Interviewer: The target is endoribonuclease YoeB, with the sequence MELRWSKNALKDIEYWKKTDSTKVKRIKELINNIVDSPYEGIGKPEPLRFEWTGYWSRRINSEHRLIYKYNEQYIEIVSCRYHYGK

The starting nanobody, numbered sequentially along its chain, is QVQLQESGGGLVQAGGSLRLSCAASGSDVSDLVIDWDRQAPGKQRELVATIFKRNVVSYADSVKGRFTISRDNAKNTVYLQMNSLKPEDTAVYYCNAQDLRSRSEDSDYWGQGTQVTVSS

Co-folded model of the target and the binder:
Amino acid sequence: MELRWSKNALKDIEYWKKTDSTKVKRIKELINNIVDSPYEGIGKPEPLRFEWTGYWSRRINSEHRLIYKYNEQYIEIVSCRYHYGK
Amino acid sequence: QVQLQESGGGLVQAGGSLRLSCAASGSDVSDLVIDWDRQAPGKQRELVATIFKRNVVSYADSVKGRFTISRDNAKNTVYLQMNSLKPEDTAVYYCNAQDLRSRSEDSDYWGQGTQVTVSS
């Protein structure tokens, strides 16, 4: 199984590496949990709606979210900074 | 305390292969998320590859298809198999581990680095 970072997600993880390594650790913790249990577990997993149907969120903290899509072949990370809309 | 030791670096001609090893002690490698990073002279450190649980892996675009990250739990070691090496791959390669069971901010561990030099 492959983990894929979108271009936006790459910018987000590089931002965290330079500014707050605790967010990098949290993001990796969430990814490990997604690998074991894609739709249940830590970070209050929630499905997204509308144009993001099929995508899920996990909480990095109160302000920031990890946005991802899972299937049997890959995990796609779309964003790991900020809070996607309602 | 996790300790990491890299090995397997050296001088190789373009098109050649090397296998880097990152031996872990103080924790099981299966409990760690391991990165390989590299830094060429005068350049910023670059993420090369990451291995997560269940051998879920990620690669930088510049190495995808040429490098393979893997884990051997019995030897408590993570490997980076580097094929089709190019002069642009010349750098010091570091392994970095994060122990996700620890809540300490000091759970980010680095090895000493191993030099890879690819001659044309």
């Amino acid at each position: 199984m492959e983990l894929r970072w979108s271009k936006n997600a790459l910018k987000d993880i590089e931002y965290w590496k330079k500014t707050d390594s605790t967010k990098v650790k949290r993001i990796k913790e969430l990814i490990n949990n997604i690998v074991d249990s894609p739709y249940e577990g830590i970070g209050k997993p929630e499905p997204l709606r509308f144009e993001w149907t099929g995508y899920w969120s996990r909480r990095i903290n109160s302000e920031h979210r990890l946005i991802y899509k899972y299937n049997e072949q890959y995990i796609e990370i779309v964003s790991c900074r900020y809070h996607y809309g309602k | 305390q996790v300790q990491l030791q890299e090995s397997g670096g050296g001088l190789v001609q373009a098109g050649g292969s090397l296998r880097l090893s990152c031996a872990a002690s103080g924790s099981d490698v299966s409990d760690l998320v391991i990165d390989w990073d590299r830094q060429a002279p005068g350049k910023q450190r670059e993420l090369v590859a990451t291995i997560f649980k269940r051998n879920v892996v990620s690669y930088a675009d510049s190495v995808k298809g040429r490098f393979t990250i893997s884990r051997d739990n019995a030897k408590n070691t993570v490997y980076l198999q580097m094929n089709s090496l190019k002069p642009e791959d010349t750098a010091v390669y570091y392994c970095n581990a994060q122990d996700l069971r620890s809540r300490s901010e000091d759970s980010d561990y680095w090895g000493q680095g191993t030099q890879v030099t690819v001659s044309s």

Designer: All the structures and effects here are computed predictions, not measurements.

Interviewer: What is the net effect on binding of the nanobody mutations Val57→Ala/Asp106→Asn?

Designer: A predicted gain, so both are carried forward. Position 57, in CDR2, hydrogen-bonds to target Leu3 backbone to backbone, which alanine does as well as valine. Position 106, in CDR3, has no lasting contact either way. Binder Ser58 and Ser104 actually lose hydrogen bonds, so the contacts don't explain the gain.

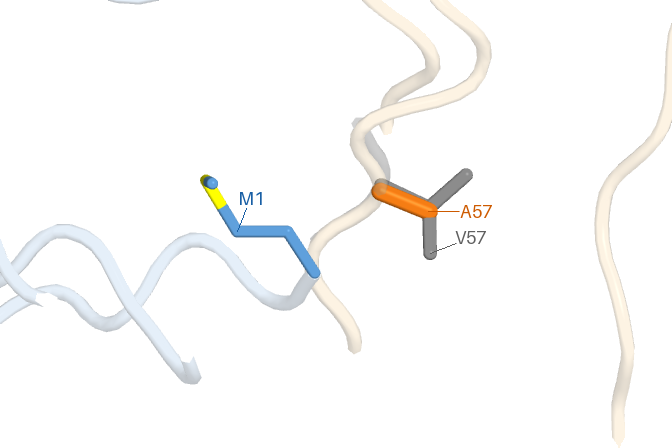
Val57→Ala near target Met1, with the old side chain gray, the new one orange and target residues blue. In every panel, a dashed line is a polar contact in that particular model; the text goes by what most predictions agree on, which may be fewer bonds.

Interviewer: Does Gln98→Val/Ser107→Ala, in CDR3, reduce the affinity of the best design so far?

Designer: No, it raises the predicted affinity, and both stay. Valine lies against target Lys25 and Lys28 as glutamine did, while position 107 still only grazes Lys25. Elsewhere, binder Asp35 and Asp37 gain salt bridges to target Lys17, and Ser58 regains its hydrogen bond to target Trp5. Those indirect gains may explain the improvement.

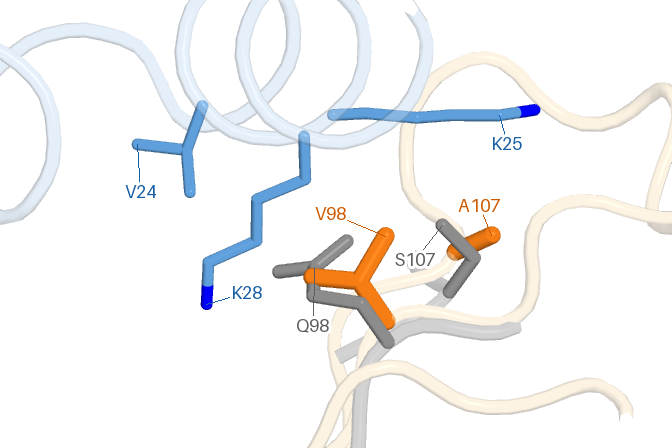
Gln98→Val/Ser107→Ala with target Val24, Lys25 and Lys28.

Interviewer: Is Phe52→Pro/Leu100→Ile a good or bad idea for binding?

Designer: A bad idea: predicted binding drops sharply. In CDR2, Phe52 touches target Leu3, Lys28 and Ile31, but proline reaches only Leu3. Neighboring Lys53 loses its backbone hydrogen bond to target Asn32, perhaps because proline constrains the loop. In CDR3, isoleucine also gives up target Lys28, so either mutation could contribute.

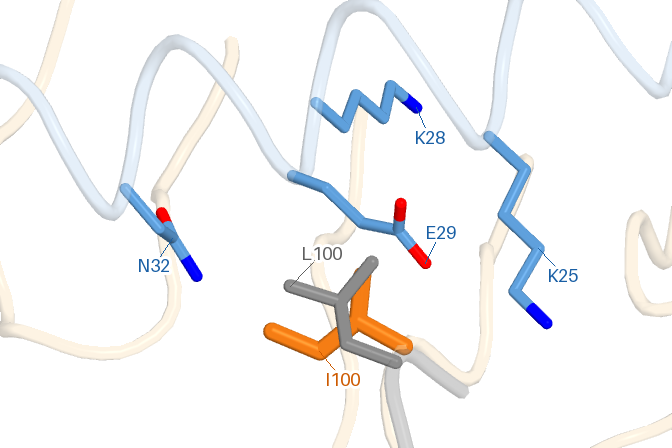
Leu100→Ile with target Lys25, Lys28, Glu29 and Asn32.

Interviewer: What is the net effect of Ala57→Glu/Ser102→Ala?

Designer: Essentially none is predicted, so neither is adopted. Position 57 keeps its hydrogen bond to target Leu3, and position 102, in CDR3, keeps one to target Lys25. Both bonds use the binder's backbone, which probably leaves some freedom in the side chains.

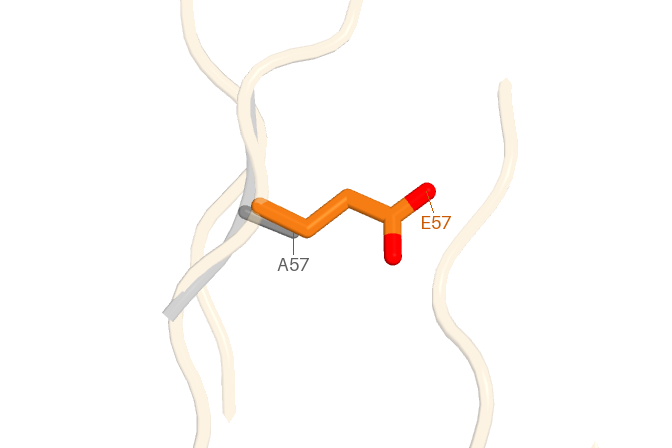
Ala57→Glu, with no target residue close enough to be drawn.

Interviewer: Does Leu100→Met weaken binding?

Designer: No, it strengthens predicted binding, and this mutant becomes the best design so far. Leucine touches target Lys28, Glu29 and Asn32, and methionine only the first two. Its flexible, unbranched chain may fit better along the carbon portions of those charged side chains, though the contacts alone don't show why it helps.

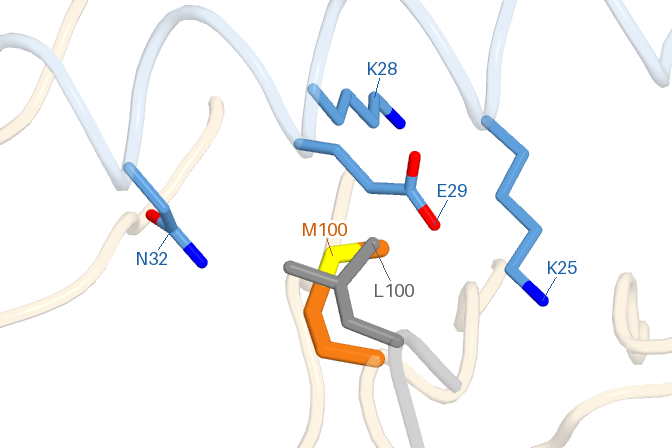
Leu100→Met with target Lys25, Lys28, Glu29 and Asn32.

Interviewer: Good idea or bad: Arg54→Lys/Asp108→Leu?

Designer: Neither, really. Predicted binding holds steady, and the pair is left out. In CDR2, lysine keeps arginine's salt bridge to target Asp36 and its contact with Val35, so either long, positive side chain seems to serve. In CDR3, leucine rests against target Ser21 as aspartate did.

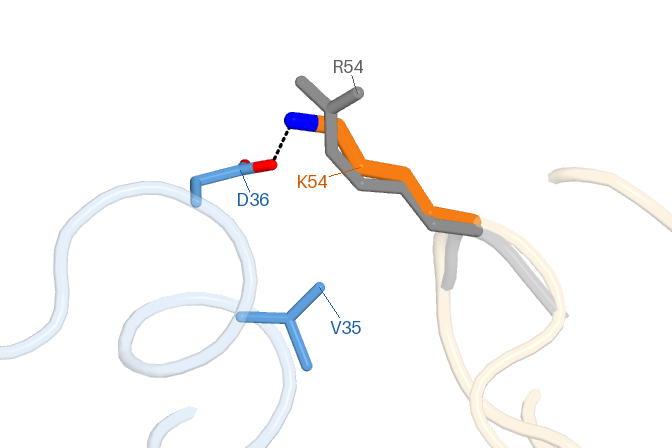
Arg54→Lys with target Val35 and Asp36.

Interviewer: What does Val98→Phe do to binding overall?

Designer: There is no clear predicted change, so valine stays. The ring adds target Val24 to the contacts with Lys25 and Lys28. But the rest of CDR3 trades contacts: Asp99 and Ala107 gain some, while Ser104, Glu105 and Asp108 lose theirs. There appears to be room for bulk, without a net reward.

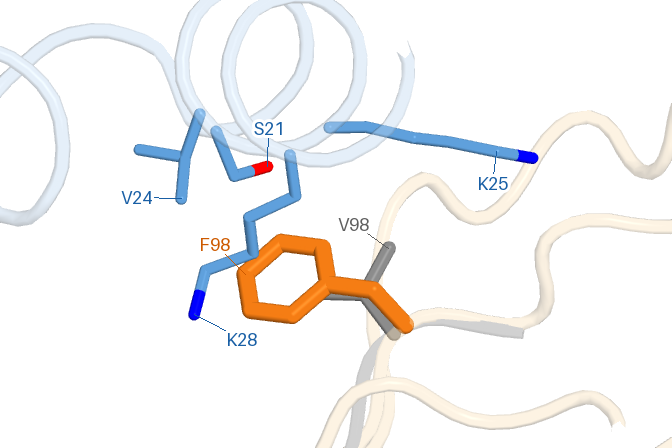
Val98→Phe with target Ser21, Val24, Lys25 and Lys28.

Interviewer: Does Phe52→Leu/Ser104→Arg lower affinity?

Designer: Yes, predicted affinity falls. Leucine keeps target Leu3 but loses Ile31, as proline did, which suggests the aromatic ring is needed to span these two hydrophobic residues. Arg104 retains the backbone hydrogen bond to target Lys25, though a positive charge near that lysine might also cost something.

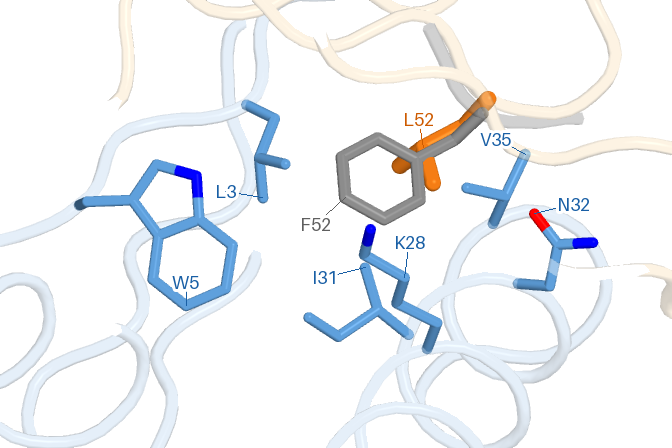
Phe52→Leu with target Leu3, Trp5, Lys28, Ile31, Asn32 and Val35.

Interviewer: Would Asp35→His/Ser104→Thr be a good idea?

Designer: No, predicted binding drops steeply. Asp35, in CDR1, forms salt bridges with both Lys17 and Lys28 on the target. Histidine, usually neutral, offers only a hydrogen bond to Lys28. The lost charge is a likely cause, although Thr104 also gives up the backbone bond to target Lys25.

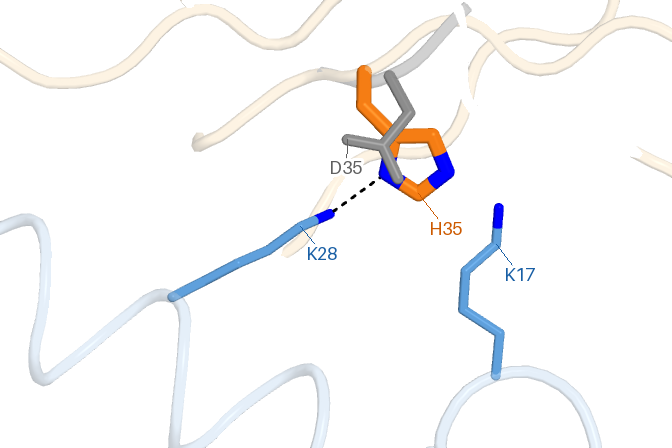
Asp35→His with target Lys17 and Lys28.

Interviewer: What is the net result of Val56→Phe/Val98→Ala?

Designer: A large predicted loss. In CDR2, Val56 nestles against target Met1, Leu3 and Val35, whereas phenylalanine trades Leu3 for Ile75. Ala98 loses target Lys25 and hardly reaches Lys28, and binder Asp35 loses its bridge to target Lys17. One side chain may be too big and the other too small, but their effects can't be separated.

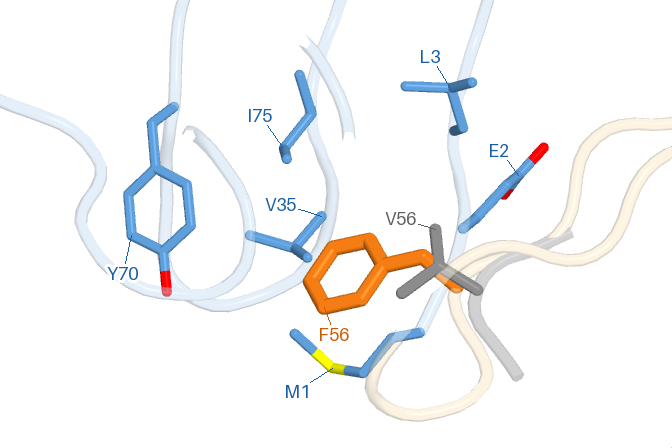
Val56→Phe with target Met1, Glu2, Leu3, Val35, Tyr70 and Ile75.

Interviewer: Does Met100→Phe/Ser104→Asp cost any affinity?

Designer: Yes, a great deal in the prediction. Phenylalanine adds target Lys25 to methionine's contacts, and Asp104 keeps the backbone bond to that lysine. However, both binder salt bridges to target Lys17 disappear, as does the bond from Ser58 to target Trp5. The changes in CDR3 may disturb how the whole nanobody sits.

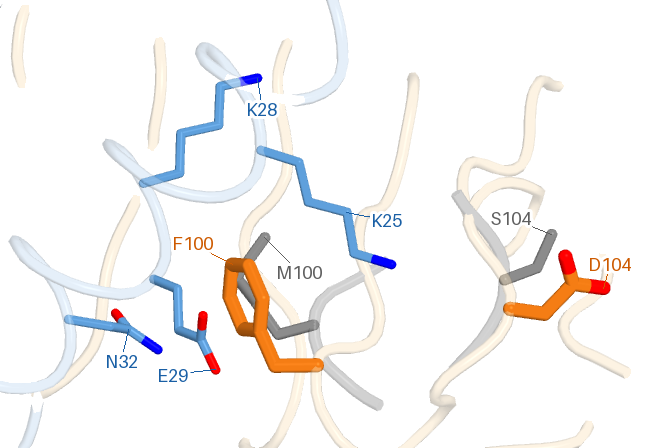
Met100→Phe/Ser104→Asp with target Lys25, Lys28, Glu29 and Asn32.

Interviewer: Is Asp35→Glu/Lys53→Gly good or bad for binding?

Designer: Bad, as predicted binding declines. Glutamate preserves the bridges to target Lys17 and Lys28. Glycine, in CDR2, keeps the backbone bond to target Asn32 but loses lysine's side-chain contacts with Asn32 and Asp36, including the salt bridge. That makes glycine the likelier cause, though the longer acid could contribute.

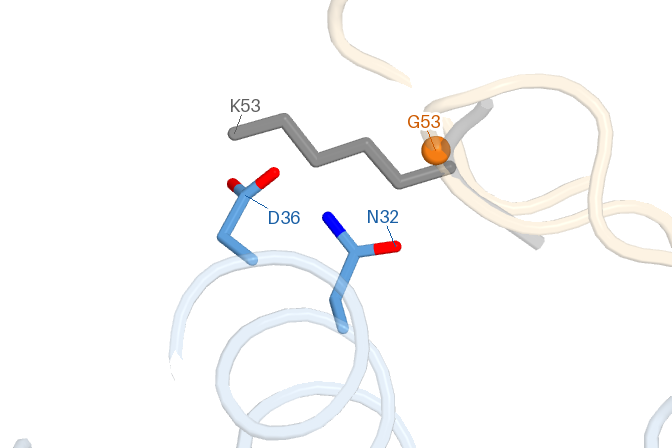
Lys53→Gly with target Asn32 and Asp36.

Interviewer: Where does Glu105→Tyr/Ala107→Tyr leave binding?

Designer: At a predicted net loss. In CDR3, Tyr105 touches target Thr22 as glutamate did, and Tyr107 adds hydrogen bonds to the target backbone at Ser21 and Thr22. Yet both bridges to target Lys17 go, along with Ser104's bond to target Lys25. Accommodating two rings may cost more than the new bonds provide.

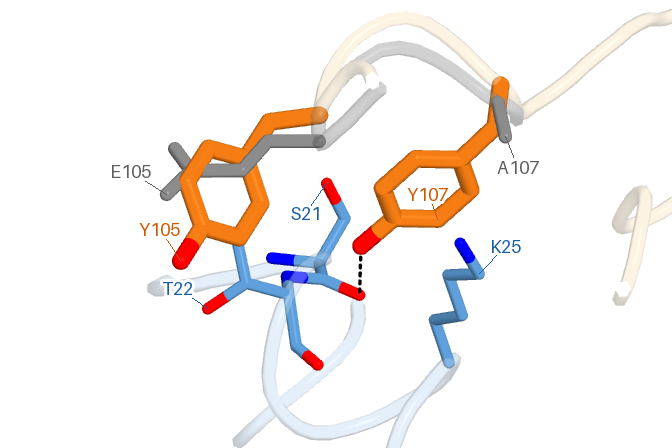
Glu105→Tyr/Ala107→Tyr with target Ser21, Thr22 and Lys25.

Interviewer: Does Val33→Met/Ser58→Gly reduce affinity?

Designer: Yes, the prediction is for weaker binding. In CDR1, methionine keeps valine's contact with target Lys28 and adds Asn32. In CDR2, glycine loses serine's hydrogen bond to target Trp5 and most of its contact with Leu3. Binder Leu47 and Thr50 pick up contacts with Trp5, apparently without making up the difference.

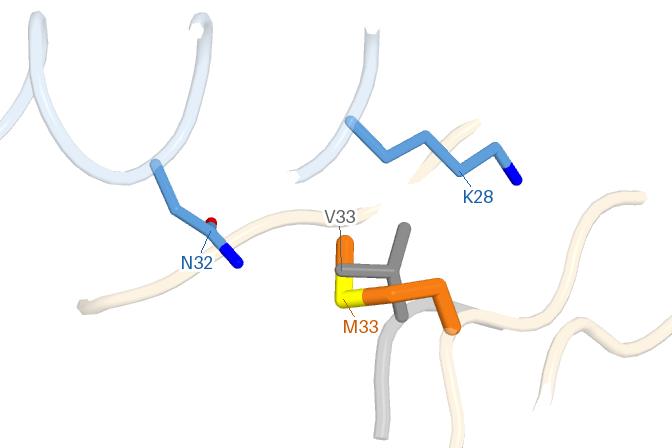
Val33→Met with target Lys28 and Asn32.

Interviewer: What about Asp35→Gln: good idea or bad?

Designer: Bad, with a predicted drop in binding. Neutral glutamine replaces the salt bridges to target Lys17 and Lys28 with a hydrogen bond to Lys28, and binder Asp37 loses its bridge to Lys17 too. As a lone mutation, this is direct support for aspartate at position 35, most likely because of its charge.

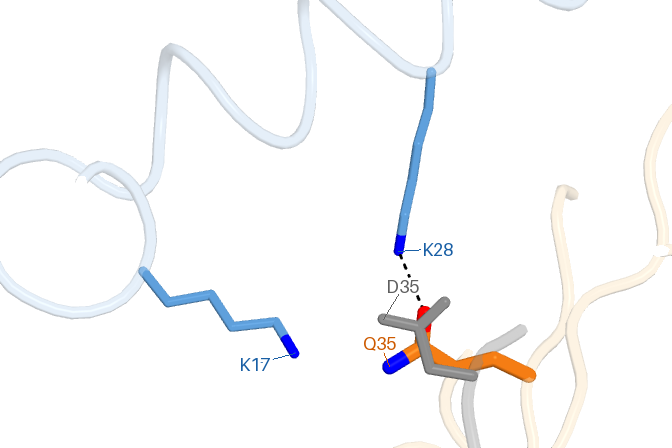
Asp35→Gln with target Lys17 and Lys28.

Interviewer: What is the overall effect of Ser104→Glu/Glu105→Ser?

Designer: Predicted binding is about the same, so the swap isn't kept. Position 104 still bonds to target Lys25 through its backbone, and position 105 still touches target Thr22. The relocated glutamate forms no salt bridge, so being near a lysine doesn't seem to be enough.

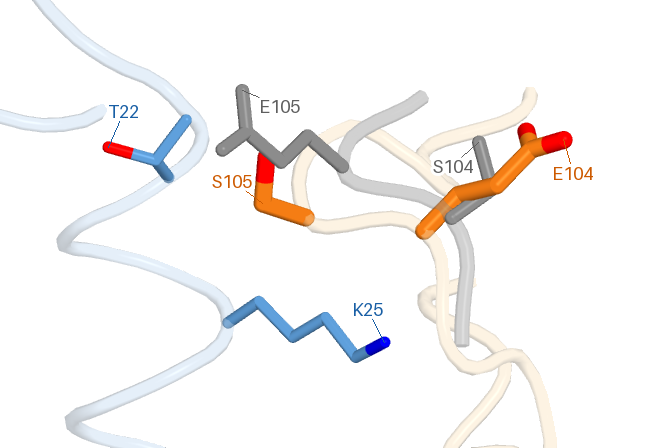
Ser104→Glu/Glu105→Ser with target Thr22 and Lys25.

Interviewer: Is affinity lower with Ser58→Thr/Arg103→Asn?

Designer: Yes, predicted affinity decreases. Threonine touches target Leu3 and Trp5, but hydrogen-bonds to the Leu3 backbone instead of to Trp5. Position 103, in CDR3, only brushes target Lys25 either way. Binder Asp37 also loses its bridge to target Lys17, so the extra methyl at 58 may shift the fit, though neither mutation is isolated.

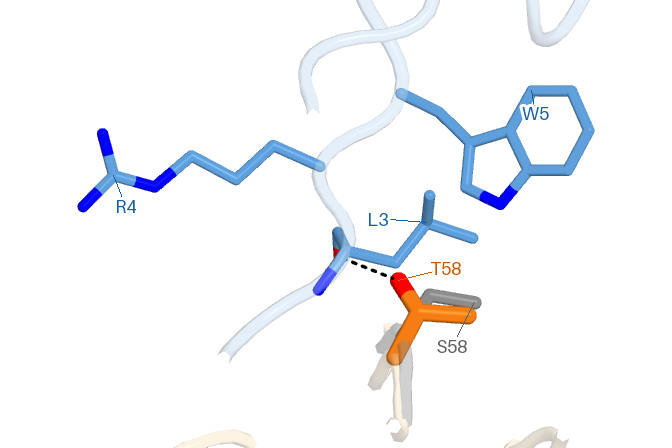
Ser58→Thr with target Leu3, Arg4 and Trp5.

Interviewer: Is Val98→Asp/Arg103→Ser a good move for binding?

Designer: No, predicted binding falls a long way. Asp98 gains a salt bridge to target Lys28 but loses valine's contact with Lys25, while position 103 remains marginal. Both bridges to target Lys17 vanish, as does Ser58's bond to target Trp5. The new acid may compete with binder Asp35 for Lys28, unsettling the existing network.

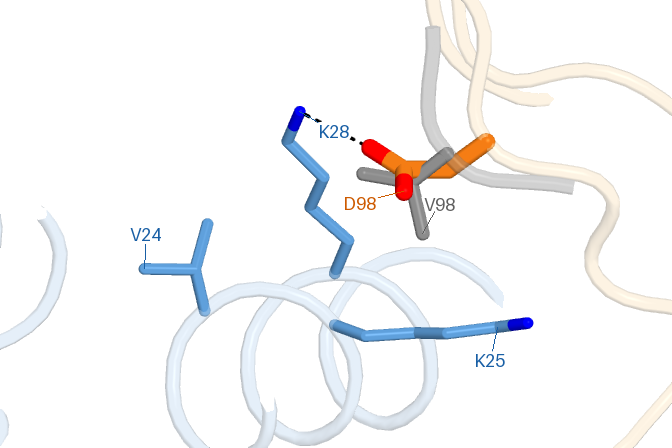
Val98→Asp with target Val24, Lys25 and Lys28.

Interviewer: What is the net effect of Asp35→Trp/Ser104→Asn?

Designer: A large predicted loss. Tryptophan spreads across target Trp5, Ile13, Lys17, Val24 and Lys28, but forfeits both of aspartate's salt bridges. Asn104 also loses the backbone bond to target Lys25. As with histidine and glutamine, the contacts that remain at 35 seem a poor substitute for negative charge.

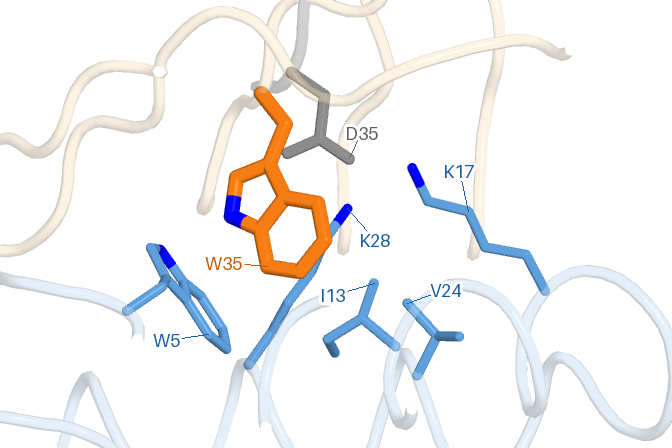
Asp35→Trp with target Trp5, Ile13, Lys17, Val24 and Lys28.

Interviewer: Which design comes out best overall?

Designer: The one carrying Val57→Ala/Gln98→Val/Leu100→Met/Asp106→Asn/Ser107→Ala. It is predicted to bind far better than the starting nanobody, with a confidently modelled interface. Its sequence is QVQLQESGGGLVQAGGSLRLSCAASGSDVSDLVIDWDRQAPGKQRELVATIFKRNVASYADSVKGRFTISRDNAKNTVYLQMNSLKPEDTAVYYCNAVDMRSRSENADYWGQGTQVTVSS

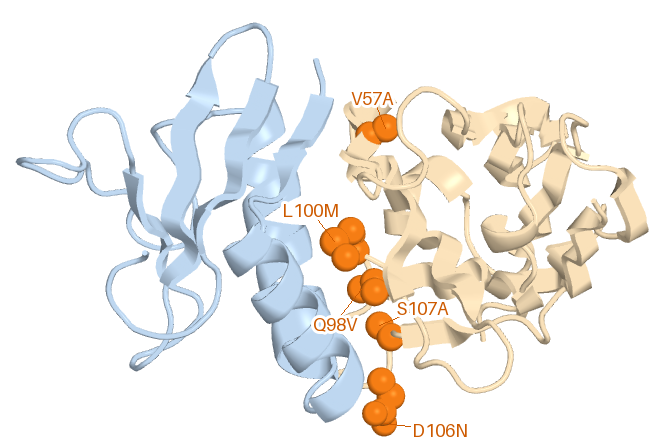
The final complex, with the target pale blue, the binder pale orange and side chains that differ from the start as orange spheres.

Interviewer: So what does this target want from a binder?

Designer: The predictions favor matching charges on its helices: binder Asp35 between target Lys17 and Lys28, Asp37 supporting it at Lys17, and positive side chains at 53 and 54 facing target Asp36.

They also favor a close fit in CDR2, with Phe52 spanning target Leu3 and Ile31, compact Val56 against target Met1, Leu3 and Val35, and Ser58 bonding to target Trp5. In CDR3, they favor nonpolar side chains alongside target Lys28: valine or phenylalanine at 98, and methionine at 100. Positions 57, 102 and 104 bond through their backbone and tolerate some substitutions.

The predictions argue against removing the charge at 35 and, less certainly because those mutations come in pairs, against shrinking 52, 53 or 58, enlarging 56, or putting an acid at 98. Above all, they discourage adding contacts at the expense of target Lys17, since every mutant that loses a salt bridge there is predicted to bind more weakly.